Side-chain changes in a nanobody against a putative Nocardioides endonuclease

The target is a putative endonuclease from Nocardioides: MAYTYMLLCADRTLYVGSTTDLERRMTEHRVGLGSEYTRHRLPVQLVWYEQYDNVEHAFMREKQIQNWSRAKRLALIRGNLGELPRLANTSTTPHP

The starting nanobody, numbered sequentially along its chain: QVQLVESGGGLVQPGGSLRLSCAASGFTFKLLTMNWVRQPPGKGLEWVSDISAFGDIITYADSVEGRFTIIRDNDKKMVYLQMTSLKTEDTAVYYCARGIVLTLPGRAIYFLSYEGQGTQVTVSS

Folding the sequences together gives this model.
């Protein structure tokens, strides 16, 4: 079992990674032990993940997504969370 | 299969209190930010509050801050919304949702998914 995942960082950037233990990896990121990138951009939030049968597939997917634009990564996140409500998809009304 | 089941709504008078519950299953609950959203009569969905996976980051909409409290119990896979000092404008169907809100300059993008039927809160004298 392996996972490819995306984190939303405090600076609003998207970090892409892979792991065999998603729960442990999220704990590591939360405490600044996940990566050099995320430790300087805490807090982070898990916004997408996908499960794979083996580590190599998860790693290949990680590298593929790392080459994607921000817009393409956001589209993947939007599709995986299902259809968003009309209010949840507004671009004109900021919420805290 | 992902399920979110809201409960605890009802009819209350202004100034009253209610506690909403959301039972979650079919996904890795403890790894995801959870939210409450609501739909007032004849209006669109309105974001209410969120709570991070570890429970250490909590935010509220301005209209409810100081009156509502979001709580999660990762062991029981539950999210709660403790509502106090209820007002007529709090009347809505309340849903819990997975996901996050991305705040950008001049806008917000909502990456939220709600699955349940919601629970009705009616605040009326």
């Amino acid at each position: 079992m392996a996972y490819t995942y995306m984190l939303l960082c405090a600076d609003r950037t998207l970090y892409v990674g892979s792991t065999t233990d998603l729960e442990r990896r999220m704990t590591e990121h939360r405490v600044g032990l996940g990566s050099e990138y995320t430790r300087h951009r805490l807090p982070v939030q898990l916004v997408w993940y996908e499960q794979y049968d083996n580590v190599e597939h998860a790693f290949m997917r990680e590298k593929q997504i790392q080459n994607w634009s921000r817009a393409k990564r956001l589209a993947l996140i939007r599709g995986n969370l299902g259809e968003l409500p009309r209010l949840a998809n507004t671009s004109t009304t900021p919420h805290p | 299969q992902v399920q979110l089941v809201e409960s605890g709504g009802g009819l209350v008078q202004p100034g009253g209190s209610l506690r909403l519950s959301c039972a979650a299953s079919g996904f890795t609950f403890k790894l995801l930010t959870m939210n409450w959203v609501r739909q007032p009569p004849g209006k669109g969905l309105e974001w209410v509050s969120d709570i991070s996976a570890f429970g250490d980051i909590i935010t509220y909409a301005d209209s409810v801050e100081g009156r509502f409290t979001i709580i999660r119990d990762n062991d029981k896979k539950m999210v709660y919304l403790q509502m106090t000092s209820l007002k007529t404008e709090d009347t809505a169907v309340y849903y819990c949702a997975r996901g996050i809100v991305l705040t950008l300059p001049g806008r917000a993008i909502y990456f939220l998914s709600y699955e349940g039927q919601g629970t009705q809160v009616t605040v009326s004298s």

All structures and changes in binding described here are computed predictions, not laboratory measurements.

What does L102V/Y110H do to the starting design, the first parent? Prediction: it comes out behind. In the parent, binder L102 touches target L8 and R12, while binder Y110 meets target L87 and A88 and hydrogen-bonds to the backbone of T93. Both replacements are smaller and may fill these sites less well, but the variant cannot be placed reliably.

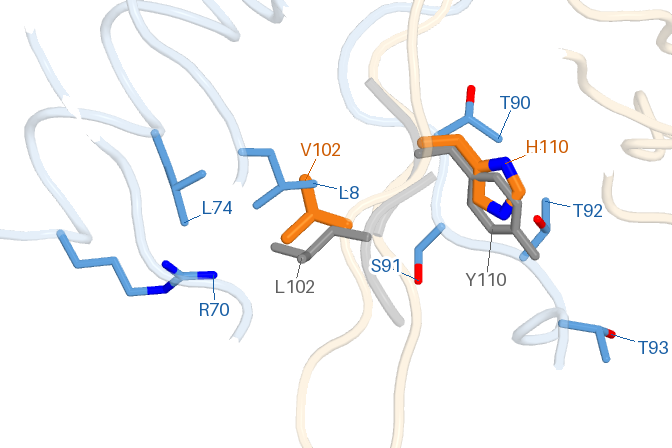
L102V/Y110H near target L8, R70, L74 and T93, with old side chains gray, new ones orange and target residues blue. Only one of the repeated predictions is pictured each time, with dashes for its possible hydrogen bonds; only those that persist from model to model count as bonds in the text.

How does F54W fare? Prediction: the change is neutral and is not kept. Either ring lies against M26 and R30 on a target helix, so the larger tryptophan finds no new partner.

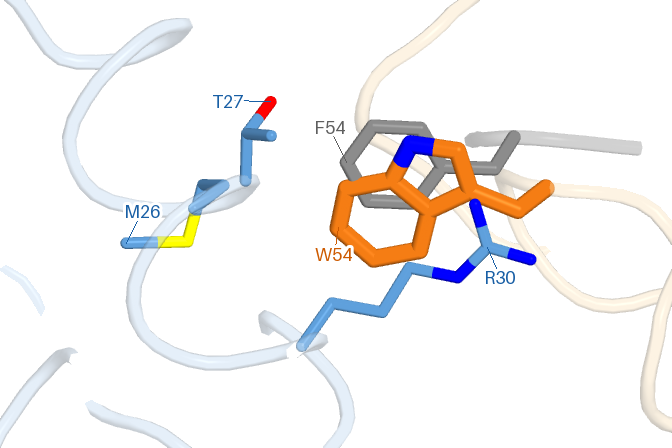
F54W beside target M26, T27 and R30.

What about L31D/F111L? Prediction: binding is expected to weaken, so the parent stays. Binder L31 sits against target L22, E23 and L46, and binder F111 against target L74, I77 and R78. An aspartate near E23 could be repelled, and leucine offers less surface than phenylalanine, though the variant's placement is too uncertain to confirm either idea.

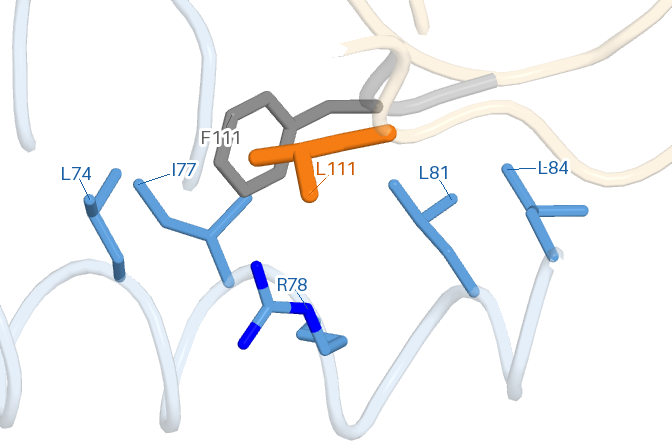
F111L with target L74, I77, R78 and L81.

Where does L102S/Y110H land? Prediction: behind the parent. A small, polar serine seems a poor substitute for the leucine beside target L8 and R12, but the tyrosine contacting target L87, A88 and T93 is replaced too. No dependable arrangement emerges, and neither change can be singled out.

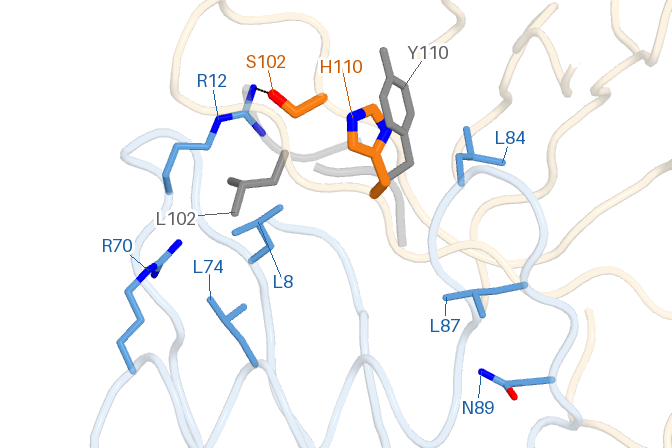
L102S/Y110H near target L8, R12, L84 and L87.

What happens with G99A/R107M? Prediction: the pair is deleterious and is dropped. Binder G99 only grazes target L81, and binder R107 rests against target S91. The step adds a methyl group at one site and removes a charge at the other, but without a trustworthy model of the complex the cause stays open.

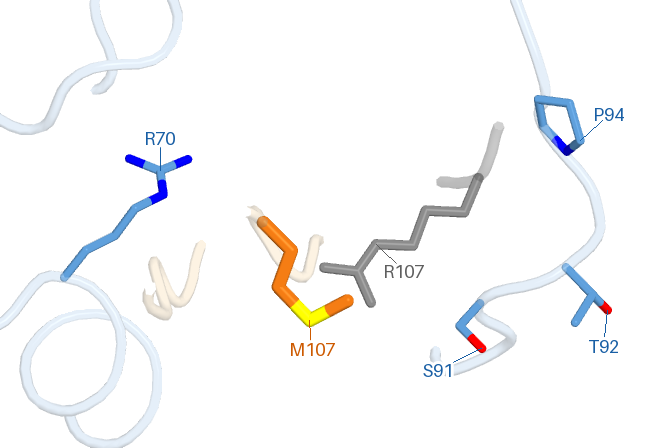
R107M, overlaid on the parent's pose, near target R70, S91, T92 and P94.

And G99F alone? Prediction: it comes out behind the parent, with no reliable placement. Since the glycine hardly reaches target L81, its value may lie in its small size or in the backbone shapes it allows.

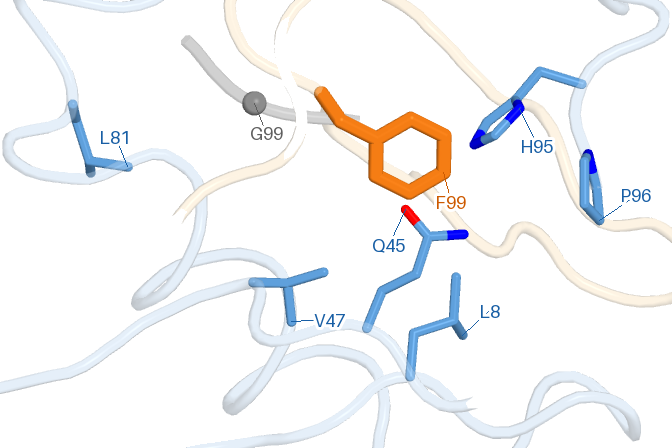
G99F with target L8, Q45, V47 and L81.

How does T103R/R107E compare? Prediction: it is about level, and the parent stays. Binder position 103 keeps its backbone hydrogen bond to target R12, a bond that needs no particular side chain. Binder E107 gives up the contact with target S91, which suggests that contact is dispensable.

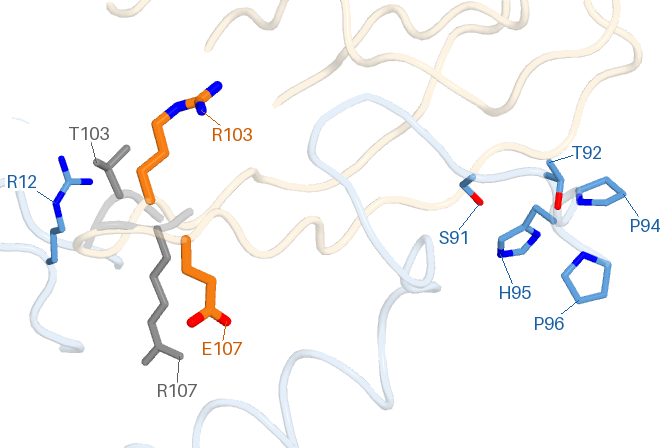
T103R/R107E near target R12, S91, T92 and P94.

What does I100F do? Prediction: the variant is expected to bind far more tightly and becomes the parent. The isoleucine touches only target V47, whereas phenylalanine reaches L8, V47 and I77, apparently filling a hydrophobic patch between the target's strands and a helix. The nanobody also shifts, bringing its Y114 against target L87, which may add to the gain.

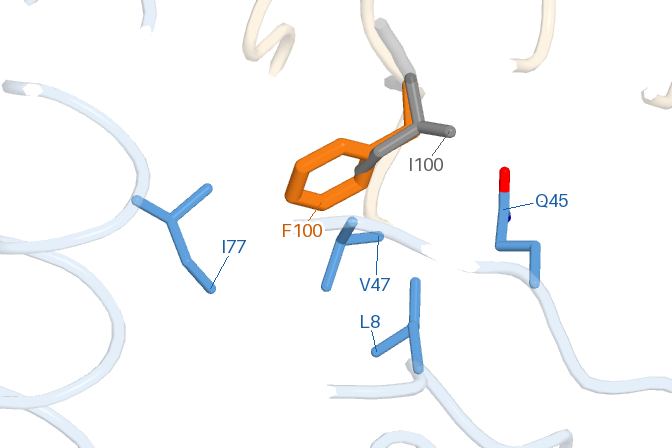
I100F with target L8, Q45, V47 and I77.

What follows from R98F/F100M? Prediction: it falls far behind the new parent. Binder M100 keeps target V47 and I77 but loses L8, and F98 has no stable partner where arginine brushed target L81. The nanobody shifts, gaining contacts at target Q45 and L74 while losing others at L46, R12 and L81. A flexible methionine may fill the patch less well than a ring, although R98F could share the blame.

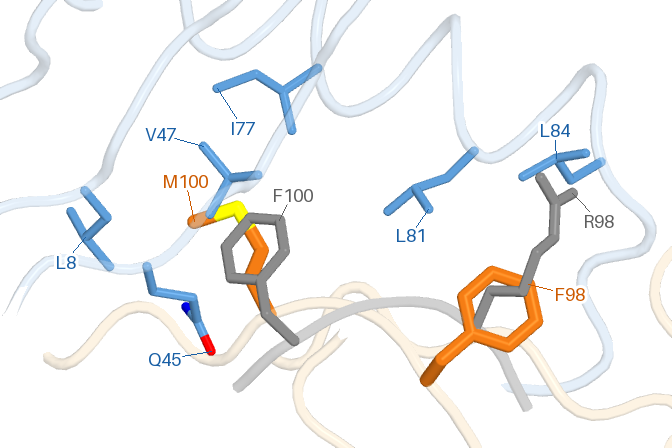
R98F/F100M near target L8, V47, I77 and L81.

How about D56Q/S113L? Prediction: the pair is strongly deleterious and is discarded. Binder Q56 still touches target R30 but, being uncharged, loses the salt bridge. Binder L113 still touches target L81 but has no hydroxyl to bond with its backbone. Contacts from binder F111 to target L74 and binder Y114 to target L87 also vanish, so several losses may contribute.

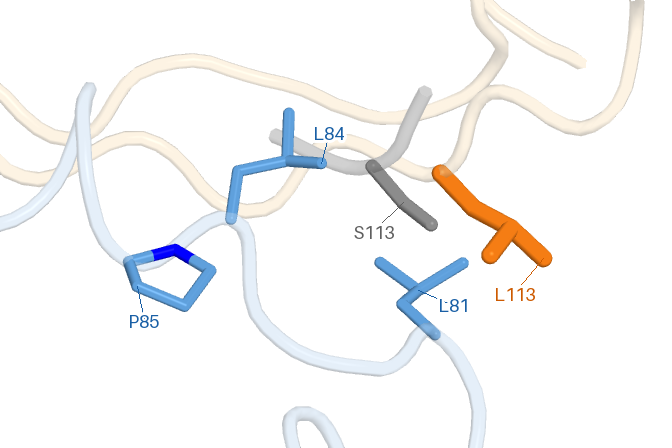
S113L beside target L81, L84 and P85.

What is the effect of L31I/S113T? Prediction: modelled binding is weaker, and the parent holds. Binder I31 keeps the leucine's neighbours, target L22, E23, M26 and L46. Binder T113 keeps the hydrogen bond to target L81 but no longer nestles against it. Elsewhere, binder T28, L102 and F111 lose target Y49, R12 and L74 respectively. Both new side chains branch close to the backbone, which may disturb the wider fit.

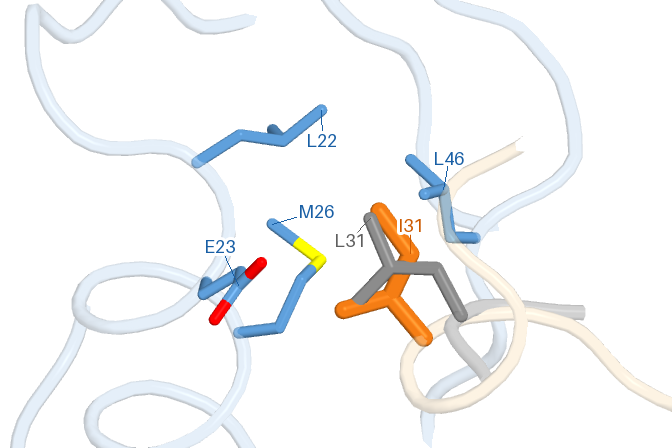
L31I among target L22, E23, M26 and L46.

Where does S113R/Y114F stand? Prediction: roughly even with the parent, which is retained. Like serine, binder R113 touches target L81 and hydrogen-bonds to its backbone, so donating that bond may matter more than size. Binder F114 lets go of target L87, and binder F111 of target L74, without evident net cost.

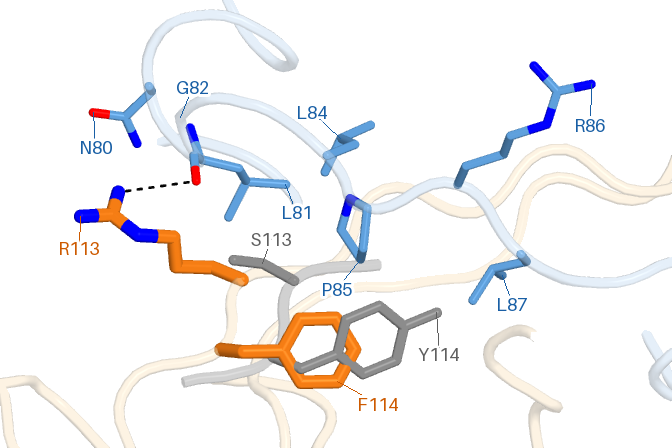
S113R/Y114F near target L81, L84 and L87.

What does L102E bring? Prediction: it comes out far behind and is set aside. The glutamate forms a salt bridge with target R70 but abandons the leucine's contacts with target L8 and R12. The new charge pair apparently cannot repay the lost nonpolar contact and the cost of drawing a carboxylate out of water.

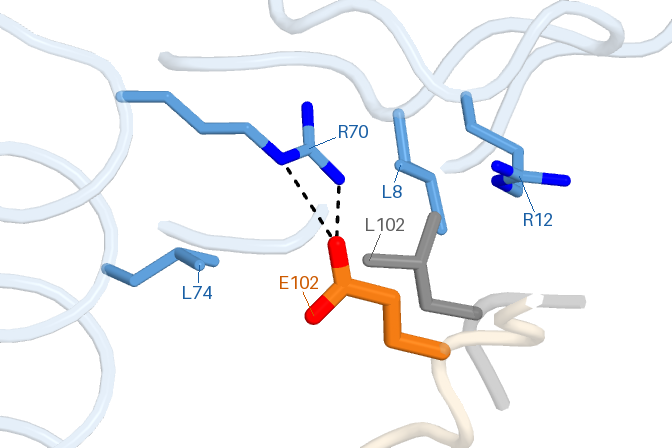
L102E with target L8, R12, R70 and L74.

How does F54W/T103R fare? Prediction: the pair is beneficial and gives the new parent. In the I100F design, binder F54 touches only target R30, and tryptophan extends this to M26. Binder R103 keeps the backbone hydrogen bond to target R12. Regaining M26 could explain the contrast with the neutral F54W step, where phenylalanine already reached it, but neither change is tested alone on this background.

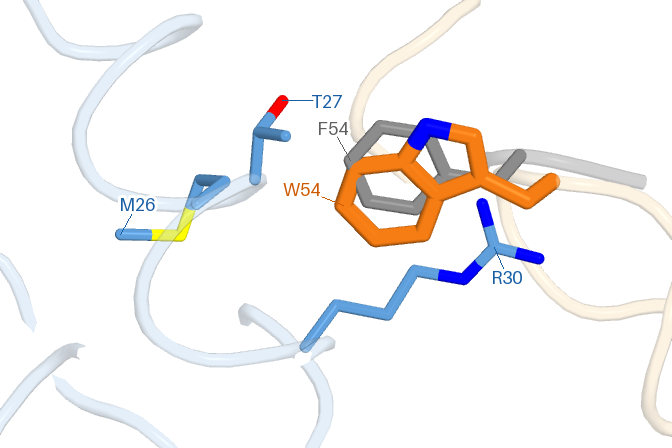
F54W with target M26, T27 and R30.

What about I57L? Prediction: there is little difference, so isoleucine stays. Both isomers rest against P43 in a target loop. An added backbone hydrogen bond from binder T28 to target Y49 brings no clear advantage.

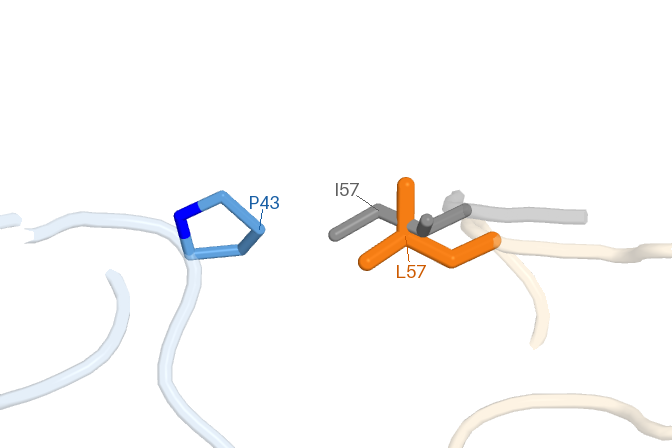
I57L beside target P43.

What happens with L32N? Prediction: the variant is expected to bind much more weakly and is not kept. The leucine lies against L46 on a target strand, while asparagine makes no lasting contact. The two are similar in shape, so the site probably needs a nonpolar surface.

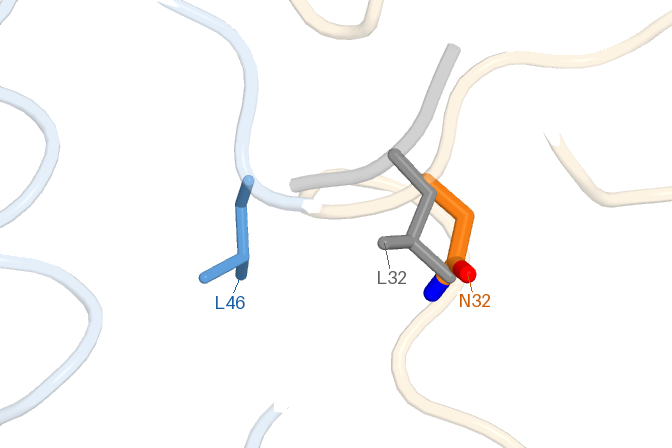
L32N beside target L46.

How does L102G compare? Prediction: it is strongly deleterious, leaving the parent in place. Glycine removes the side chain that meets target L8 and R12, and may loosen the binder's loop as well. The variant has no credible docked position, so its contacts are unknown.

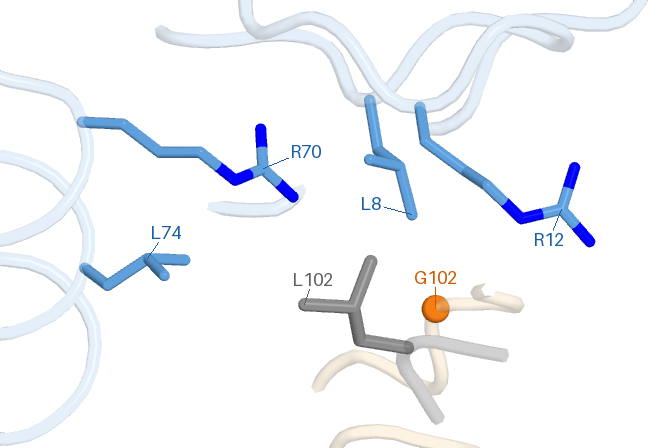
L102G near target L8, R12, R70 and L74.

What does R103L do? Prediction: it comes out behind, and arginine stays. The backbone hydrogen bond to target R12 survives, leucine adds a contact with target P94, and binder T28 gains a backbone hydrogen bond to target Y49. These contacts do not explain the decline.

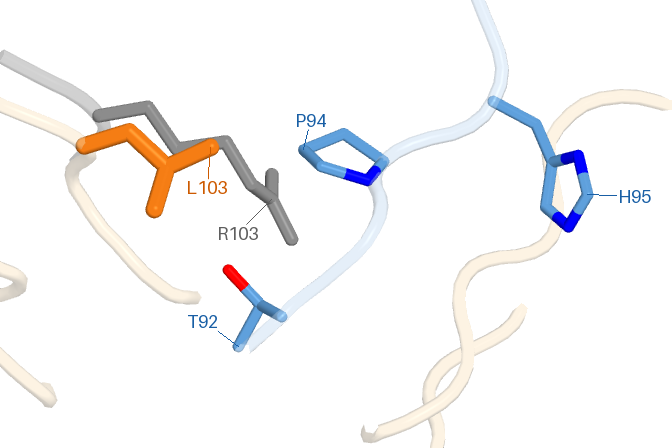
R103L near target T92, P94 and H95.

Where does L32G/T33E land? Prediction: far behind the parent. Binder E33 preserves the threonine's hydrogen bond to target Q45, while G32 loses target L46. The echo of L32N points to the missing leucine, though the new charge could also contribute.

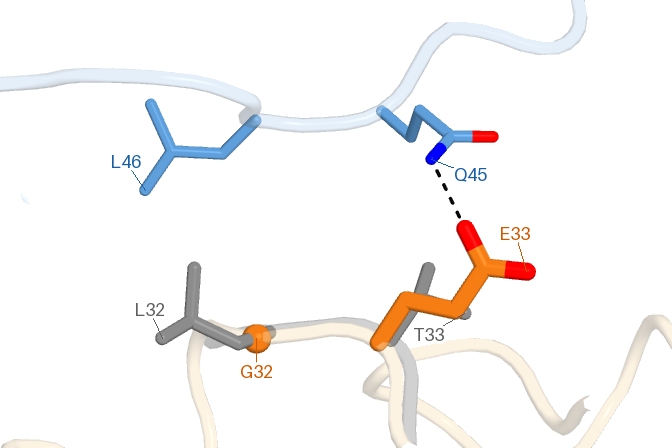
L32G/T33E beside target Q45 and L46.

The best design overall carries F54W/I100F/T103R. It is predicted to bind far more tightly than the start, with moderate confidence in the modelled interface.

Its sequence: QVQLVESGGGLVQPGGSLRLSCAASGFTFKLLTMNWVRQPPGKGLEWVSDISAWGDIITYADSVEGRFTIIRDNDKKMVYLQMTSLKTEDTAVYYCARGFVLRLPGRAIYFLSYEGQGTQVTVSS

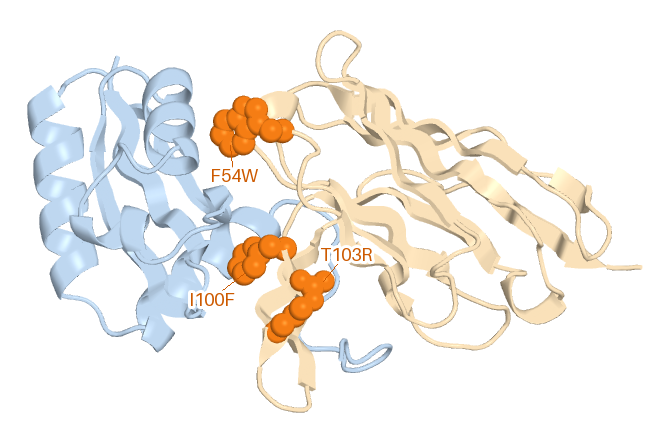
The final complex, with the target pale blue, the binder pale orange and the side chains changed by F54W/I100F/T103R as orange spheres.

Against this target, the predictions favor a well-filled hydrophobic centre. The clearest preferences are phenylalanine at binder position 100, spanning target L8, V47 and I77, leucine at 102 against target L8 and R12, and leucine at 32 against target L46. Binder L31 and F111 also look worth keeping, though they are changed only in pairs.

Around that centre, the predictions favor binder W54, against target M26 and R30, together with binder R103. More tentatively, they favor an acidic side chain at 56 facing target R30 and a hydrogen-bond donor such as serine or arginine at 113. Position 57 accepts either isoleucine or leucine. They argue against a bulky ring at 99, leucine at 103, and above all trading the leucines at 32 and 102 for tiny, polar or charged residues, even when a new salt bridge is on offer.